# Side-chain replacements in a minibinder against an HNH nuclease domain protein

The starting design is an 81-residue helical minibinder that rests its first and third helices, with a little of the second, against an HNH nuclease domain-containing protein from the PVC group. All structures and binding outcomes here come from computational models rather than measurements.

Target sequence: MYKHVLLDFQERKCFYCHDVLRGGIDVDHFIAWSRYPTDLGHNFVLAHPRCNNAKSDYLAAEQHLHKWAERNRLRSAELAERLRDANLPHENAASIRITEWAYEQVEKAHGQVWISDAEFQHLGVRWRELLVA

Starting design: MSGLSDKRFDHLVAMVRRNPSLRRDPELAAELILIFFRAKGVDGREALRQAEEFLRRVPESVLSPETKAALLDAFAEELRQ

Backbone model:
């Protein structure tokens, strides 16, 4: 299952706030379903329900994007193996392309991205560097 | 039975409707549409077949005939890689 695979990758901590995951755990779309309606394993993270609810369908701020991109790049083969063993659809390149597209739309709209709780910031101009790094 | 269910068709139409900039960038739109179909684990040729069926069914009010033609060219280019 997604949860068991991702718990190990996140050291049993919430992707967004980094506090320990106890009790309720959401399997969250990093790029929300409402923005792109499909499931790819690289687009999932584990989060507290309250963090997931606060993020809603906003894009995550650059610090979250950086962690997501690094997980998918640095541990790509391991994550793909675990997702394959769980018989879960996945394609890292596709997930990166969807994410790039989503951030481009917010960039063009001069929109905001979600930090935590009710905190937002404007999307910076160098977010693409986080996807390649 | 068709490879494109009415539910998945509606979801993809809604995505295209919400994002009119896809009409201005057929190469990007083609990538996103092919990813949508490939995400169910089908190979690239089956994903292409489903994407072409999507274009046949989508109303002209969502994608003009000119845009559909550009997308077909972009699908073919994407598959060659």
């Amino acid at each position: 299952m997604y949860k068991h695979v991702l718990l190990d990758f996140q050291e049993r901590k919430c992707f967004y706030c980094h506090d320990v995951l106890r009790g309720g755990i959401d399997v969250d779309h990093f790029i929300a379903w409402s923005r792109y309606p499909t499931d790819l394993g690289h687009n999932f993270v584990l989060a507290h329900p309250r963090c997931n609810n606060a993020k809603s369908d906003y894009l995550a701020a650059e610090q979250h994007l950086h962690k997501w991109a690094e997980r998918n790049r640095l541990r790509s083969a391991e994550l793909a193996e675990r997702l394959r063993d769980a018989n879960l659809p996945h394609e890292n390149a596709a997930s990166i392309r969807i994410t790039e597209w989503a951030y481009e739309q917010v960039e063009k709209a001069h929109g905001q991205v979600w930090i935590s709780d009710a905190e937002f910031q404007h999307l910076g101009v160098r977010w693409r560097e986080l996807l390649v790094a | 039975m068709s490879g494109l269910s009415d539910k998945r068709f509606d979801h993809l139409v809604a995505m295209v409707r919400r994002n009119p900039s896809l009409r201005r960038d057929p190469e990007l739109a083609a990538e996103l549409i092919l990813i949508f179909f490939r995400a169910k684990g089908v190979d690239g040729r089956e994903a292409l077949r489903q994407a072409e069926e999507f274009l046949r069914r989508v109303p002209e009010s969502v994608l003009s005939p000119e845009t559909k033609a550009a997308l077909l060219d972009a699908f073919a280019e994407e598959l060659r890689q």

The binder's first helix meets the target's Trp33, Tyr36 and Pro37. Its third helix spans the target's Tyr36 to Leu40 loop and the helix bearing Ala94, Arg97, Ile98 and Trp101. Replacements are always made in the binder, on the running best, which is initially the starting design.

## 1. Arg18Gln, Glu31Arg, Phe36Met and Ala39Tyr

Arg18 grazes the target's Ser34, Glu31 pairs with its Arg97, Phe36 meets its Tyr36 and Pro37, and Ala39 lies against its Thr38 and Leu40. Set against the running best, this variant is predicted to be a much weaker binder. The binder shifts: Arg31 pairs with the target's Glu91, Tyr39 reaches its Asn87 to Pro89, and several contacts with its Pro37 and Trp101 disappear. Charge reversal and added bulk may both displace the helix.

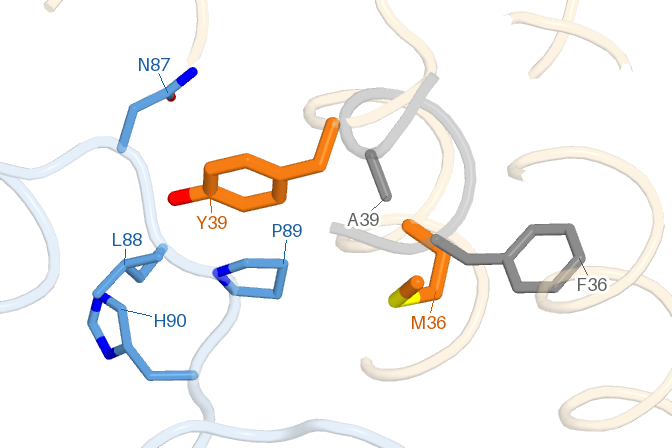
Ala39Tyr and Phe36Met near target Asn87 to His90, with the old binder laid onto the new pose, old side chains gray, new ones orange and target residues blue. These views use one predicted model apiece and draw its polar contacts as dashes; some don't hold up in repeat predictions, and the text doesn't count them.

## 2. Met15Glu

Met15 rests against the target's Tyr36 and Pro37. There is reason to expect that Met15Glu makes binding far weaker. The model finds no reliable placement for the binder, probably because a carboxylate is costly to bury against these rings.

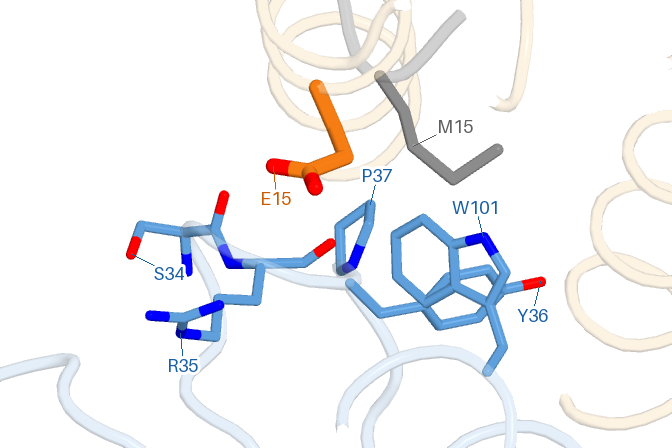
Met15Glu beside target Tyr36, Pro37 and Trp101.

## 3. Phe36Leu

Phe36 covers the target's Pro37, while its backbone hydrogen-bonds to the target's Tyr36. The variant's predicted affinity sinks far below the running best. No dependable binding mode remains. Leucine is also hydrophobic, so the size and flat face of the phenyl ring seem to matter.

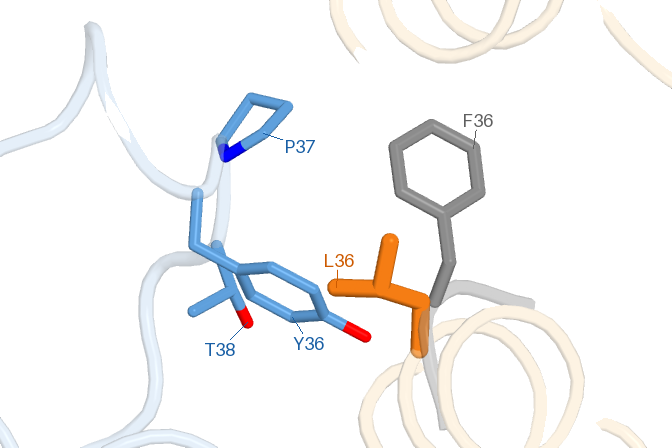
Phe36Leu beside target Tyr36, Pro37 and Thr38.

## 4. Glu31Lys, Leu32Ile and Phe36Leu

Glu31 forms a salt bridge with the target's Arg97, Leu32 nestles among its Tyr36, Ile98 and Trp101, and Phe36 covers its Pro37. Predicted affinity after these replacements is greatly reduced. The binder's position becomes uncertain. Phe36Leu alone has this effect, so little can be learned about the other two.

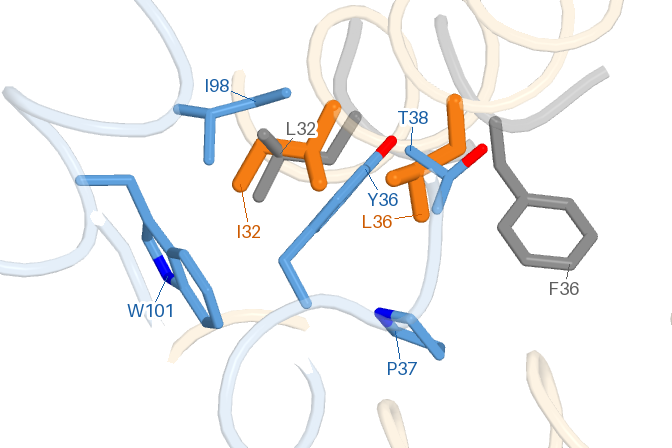
Leu32Ile and Phe36Leu, laid onto the earlier pose, near target Tyr36, Pro37 and Trp101.

## 5. Met15Gln, Leu22Ile, Leu28Met and Ile35Val

Met15 touches the target's Tyr36 and Pro37, Leu22 and Leu28 its Trp101, and Ile35 its Tyr36, Ala94, Arg97 and Ile98. Modelled binding under these replacements is severely impaired. No trustworthy complex emerges. A polar residue at 15 is a plausible cause, as with Met15Glu, though the smaller valine may contribute.

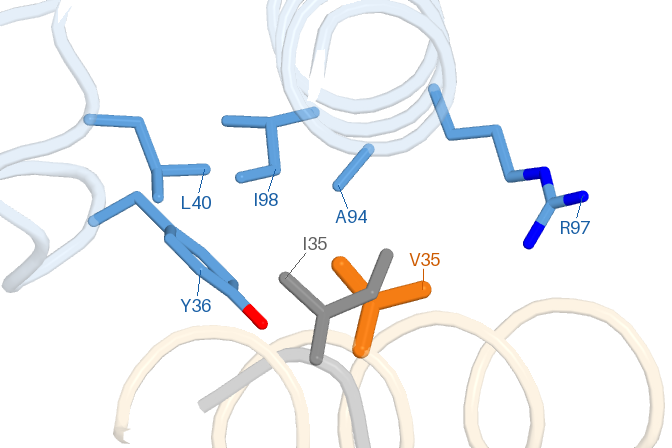
Ile35Val near target Tyr36, Ala94, Arg97 and Ile98.

## 6. Leu28Arg, Glu31Asp, Leu32Ala and Arg38Glu

Both leucines contact the target's Trp101, while Glu31 and Arg38 pair with its Arg97 and Glu91, respectively. This variant is expected to bind much more weakly than the running best. The model cannot place it with confidence. Lost hydrophobic bulk and a new acid facing the target's Glu91 could each be responsible.

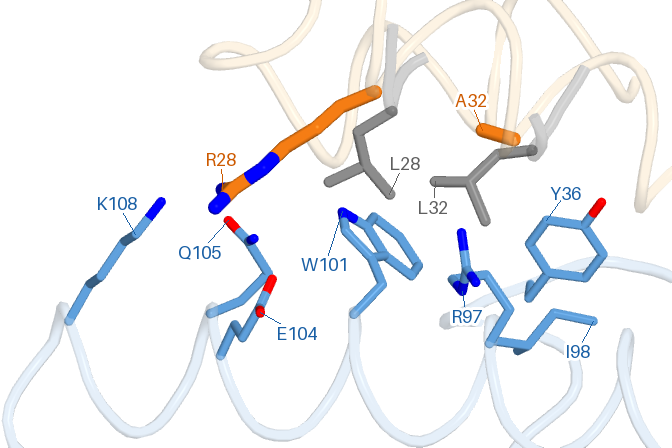
Leu32Ala and Leu28Arg, laid onto the earlier pose, near target Tyr36, Ile98 and Trp101.

## 7. Asn19Phe, Glu31Gln and Ile35Val

Asn19 touches the target's Trp101, Glu31 pairs with its Arg97, and Ile35 lies between its loop and helix. There is reason to expect that these replacements weaken binding greatly. Phe19 adds contact with the target's Arg35, but Gln31 only hydrogen-bonds to its Arg97, and Val35 keeps just its Ala94 and Ile98. The lost charge pair and looser packing may outweigh the addition.

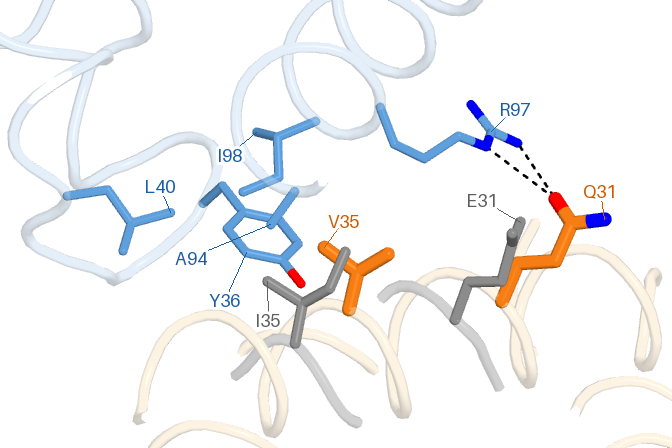
Ile35Val and Glu31Gln near target Ala94, Arg97 and Ile98.

## 8. Arg18Ala, Leu28Ala, Leu32Ile and Arg38Tyr

Arg18 brushes the target's Ser34, both leucines meet its Trp101, and Arg38 pairs with its Glu91. The variant's computed affinity falls below the running best. Ile32 keeps leucine's contacts, but the other new residues make no lasting ones. Losing the salt bridge is one possible explanation.

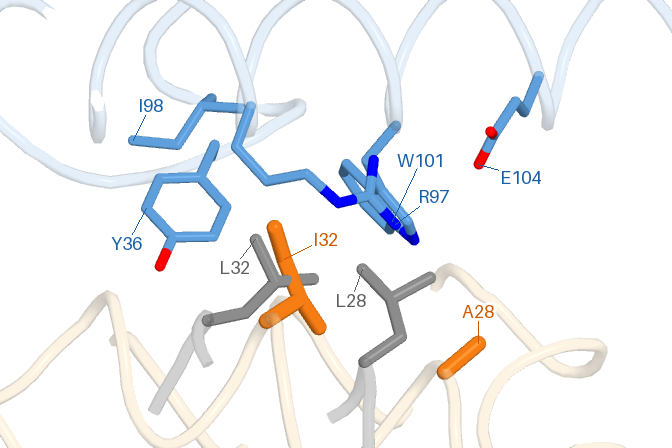
Leu32Ile and Leu28Ala near target Tyr36, Ile98 and Trp101.

## 9. Leu22Val, Leu28Ala, Leu32Arg and Ala39Gly

All three leucines touch the target's Trp101, and Ala39 meets its Thr38 and Leu40. Predicted affinity after these replacements is sharply reduced. The modelled arrangement is unreliable. Arg32 would put a charge into a hydrophobic pocket, and glycine may loosen the helix.

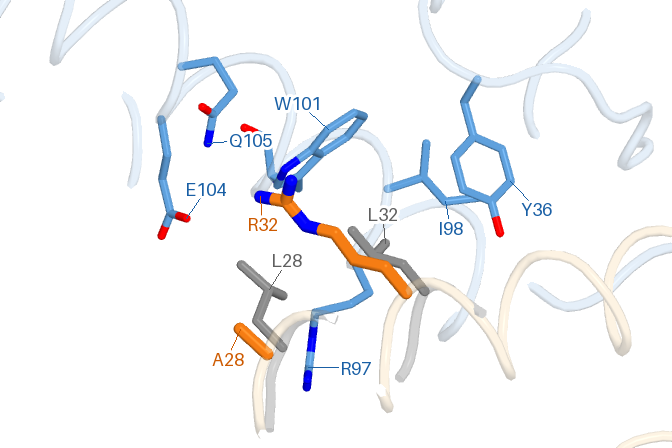
Leu32Arg and Leu28Ala, laid onto the earlier pose, near target Tyr36, Ile98 and Trp101.

## 10. Leu28Arg, Ile35Gln and Glu60Ser

Leu28 touches the target's Trp101, Ile35 sits against its Ala94 and Ile98, and Glu60 makes no persistent contact. Binding is predicted to be heavily impaired. The binder finds no convincing position. A buried amide at 35, or an arginine near the target's Arg97, could explain this.

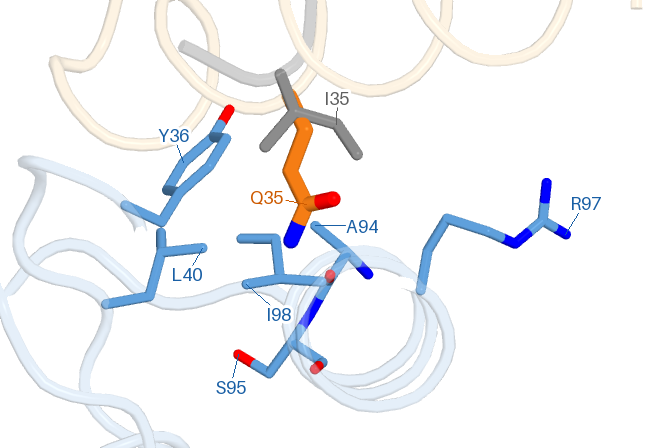
Ile35Gln, laid onto the earlier pose, near target Ala94, Arg97 and Ile98.

## 11. Arg18Lys, Leu28Phe, Leu32Glu and Arg38Lys

Arg18 skims the target's Ser34, both leucines adjoin its Trp101, and Arg38 pairs with its Glu91. Set against the running best, this variant is a far weaker binder in the model. Its placement is unresolved. The lysines conserve charge, which makes burial of Glu32 the likeliest cause, although it is not tested alone.

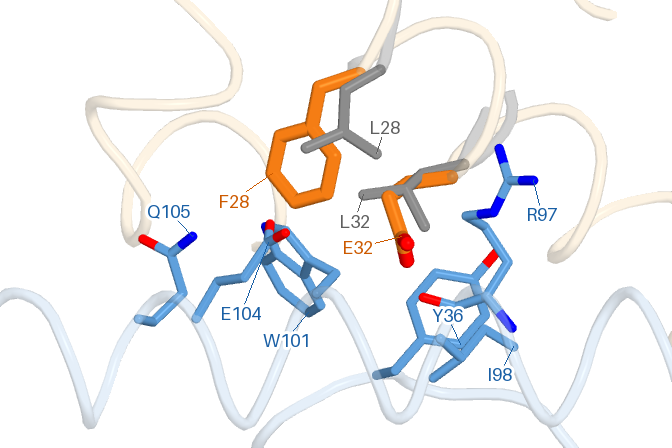
Leu32Glu and Leu28Phe, laid onto the earlier pose, near target Tyr36, Ile98 and Trp101.

## 12. Leu28Ile

Leu28 leans on the target's Trp101. There is reason to expect that Leu28Ile makes binding stronger, and the variant becomes the running best. Ile28 only skims the target's Arg97 and Trp101, so the contacts do not explain the gain.

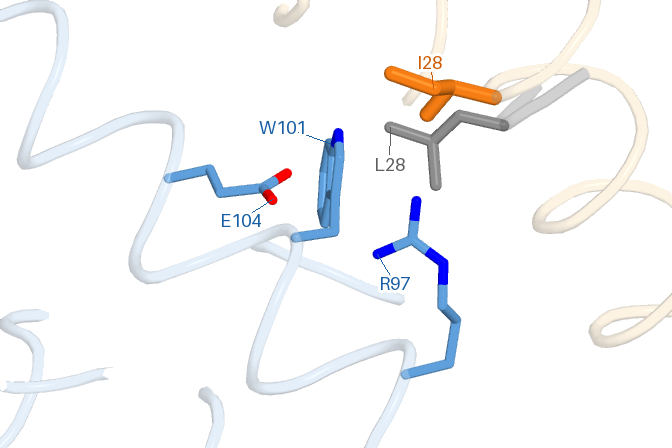
Leu28Ile near target Arg97, Trp101 and Glu104.

## 13. Met15Trp, Ser21Asp and Lys40His

Met15 meets the target's Tyr36 and Pro37, Ser21 hydrogen-bonds to its Gln105, and Lys40 has no regular partner. The variant's predicted affinity rises above the running best, and all three replacements are carried forward. Trp15 keeps methionine's contacts, reaches the target's Trp101 and hydrogen-bonds to the backbone of its Arg35. Asp21 and His40 touch the target only lightly. The indole, a broad nonpolar surface with a hydrogen-bond donor, plausibly helps, but its share is not isolated.

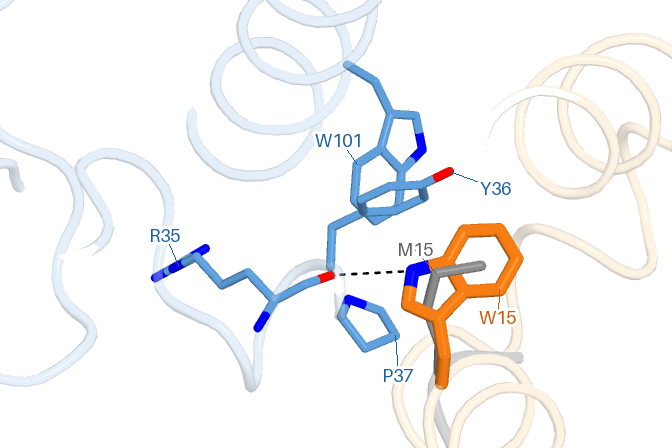
Met15Trp among target Arg35, Tyr36, Pro37 and Trp101.

## 14. Lys7Glu

Lys7, in the first helix, makes no sustained contact with the target. Predicted affinity after Lys7Glu is essentially unchanged, and the replacement is not kept. Glu7 also stays clear of the target, which probably explains why charge reversal is tolerated.

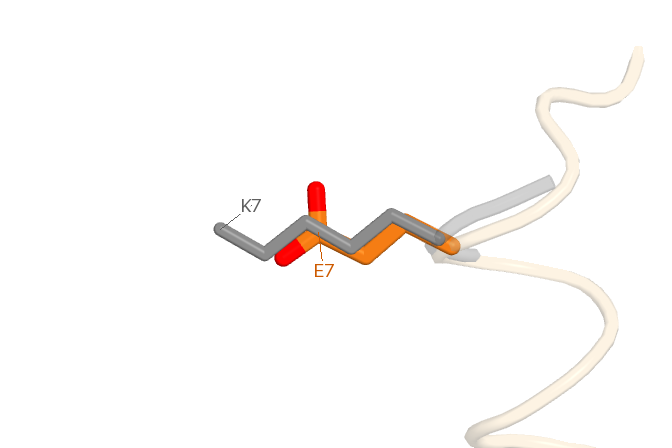
Lys7Glu, with no target residue close enough to be drawn.

## 15. Leu22Pro, Arg38Asp and Ala39Gln

Leu22 now only grazes the target's Trp101, Arg38 pairs with its Glu91, and Ala39 touches its Leu40. Modelled binding under these replacements is impaired. Gln39 gains a hydrogen bond to the target's Thr38, but Pro22 and Asp38 lose contact. The broken salt bridge and a proline in the second helix may both count against the variant.

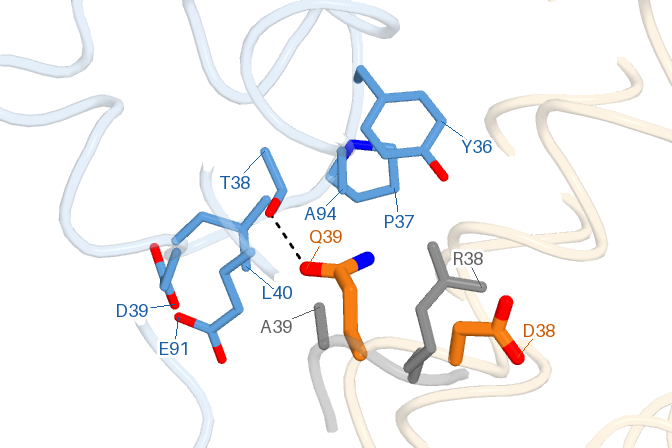
Ala39Gln and Arg38Asp near target Thr38, Leu40 and Glu91.

## 16. Lys7Glu, His11Leu, Gly44Pro and Ala51Phe

Of these residues, only His11 steadily touches the target, at Trp33 and Pro37. Set against the running best, this variant is predicted to be a stronger binder, and all four replacements are kept. Leu11 meets the same rings, and the binder's His40 gains contact with the target's Thr38. Leucine may suit this nonpolar patch better, although Pro44 and Phe51 could act through the binder's fold. Lys7Glu, neutral alone, probably adds little.

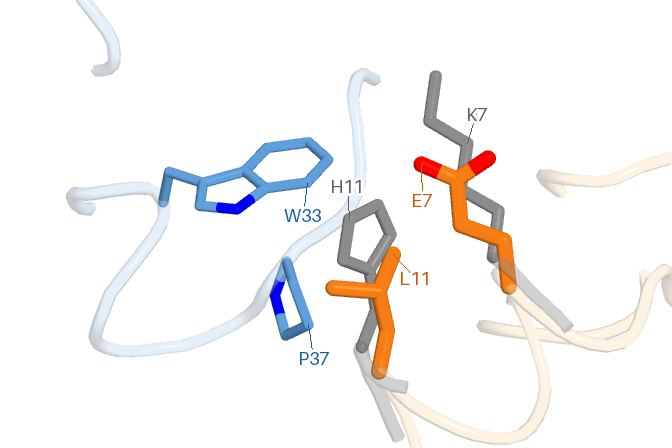
His11Leu and Lys7Glu, with target Trp33 and Pro37.

## 17. Trp15Met, Leu32Ala, Arg38Glu and Ser61Asp

Trp15 spans the target's Arg35 to Pro37 and Trp101, Leu32 fills the pocket by its Ile98, and Arg38 pairs with its Glu91. Ser61 makes no lasting contact. There is reason to expect that these replacements make binding far weaker. Met15 lacks the indole's hydrogen bond, and Ala32 loses side-chain packing with the target's Tyr36 and Ile98. Glu38 pairs with the target's Arg97, while the binder's Glu31 loses that salt bridge. Together these changes probably undermine the centre of the interface.

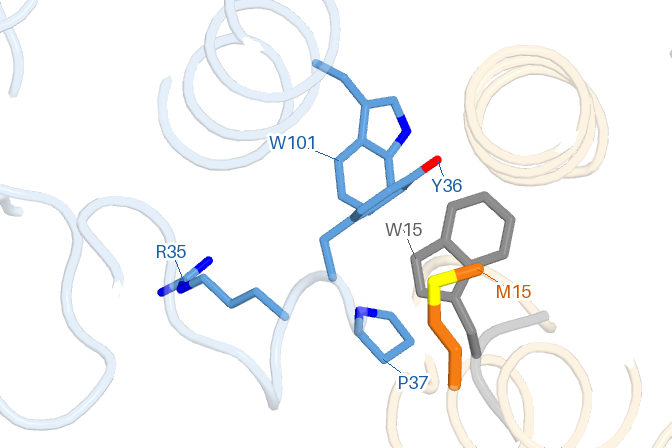
Trp15Met near target Arg35, Tyr36, Pro37 and Trp101.

## The final design and what the target asks of a binder

The best design overall is variant 16, which is predicted to bind far more strongly than the start, with a confidently modelled interface. It carries Lys7Glu, His11Leu, Met15Trp, Ser21Asp, Leu28Ile, Lys40His, Gly44Pro and Ala51Phe.

Final design: MSGLSDERFDLLVAWVRRNPDLRRDPEIAAELILIFFRAHGVDPREALRQFEEFLRRVPESVLSPETKAALLDAFAEELRQ

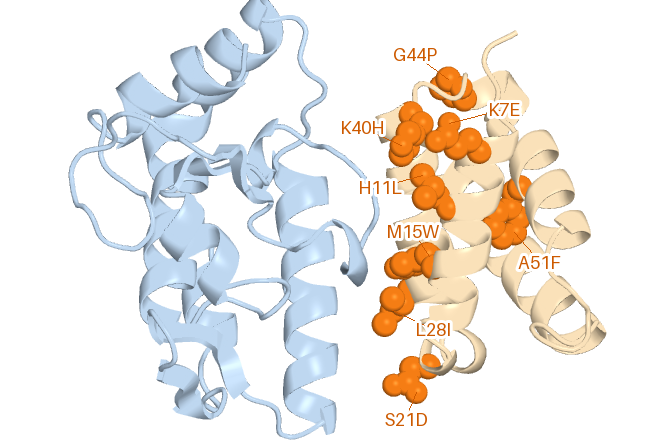
The final complex, with the target pale blue, the binder pale orange and side chains that differ from the start as orange spheres.

The predictions favor a hydrophobic centre over the target's Tyr36, Pro37, Ile98 and Trp101. In the binder, this means a large, mostly nonpolar residue at 15, preferably tryptophan, phenylalanine at 36, and full-sized aliphatic residues at 32 and 35. Isoleucine is preferred to leucine at 28, and leucine appears to suit 11. Around this centre, the favored designs keep Glu31 opposite the target's Arg97, Arg38 opposite its Glu91, and a small alanine at 39 against its Leu40.

The clearest things to avoid are an acid at binder position 15 and leucine in place of Phe36, each tested alone. Combined replacements also argue, less directly, against charged, polar or smaller residues at 32 and 35, and against disturbing either salt bridge.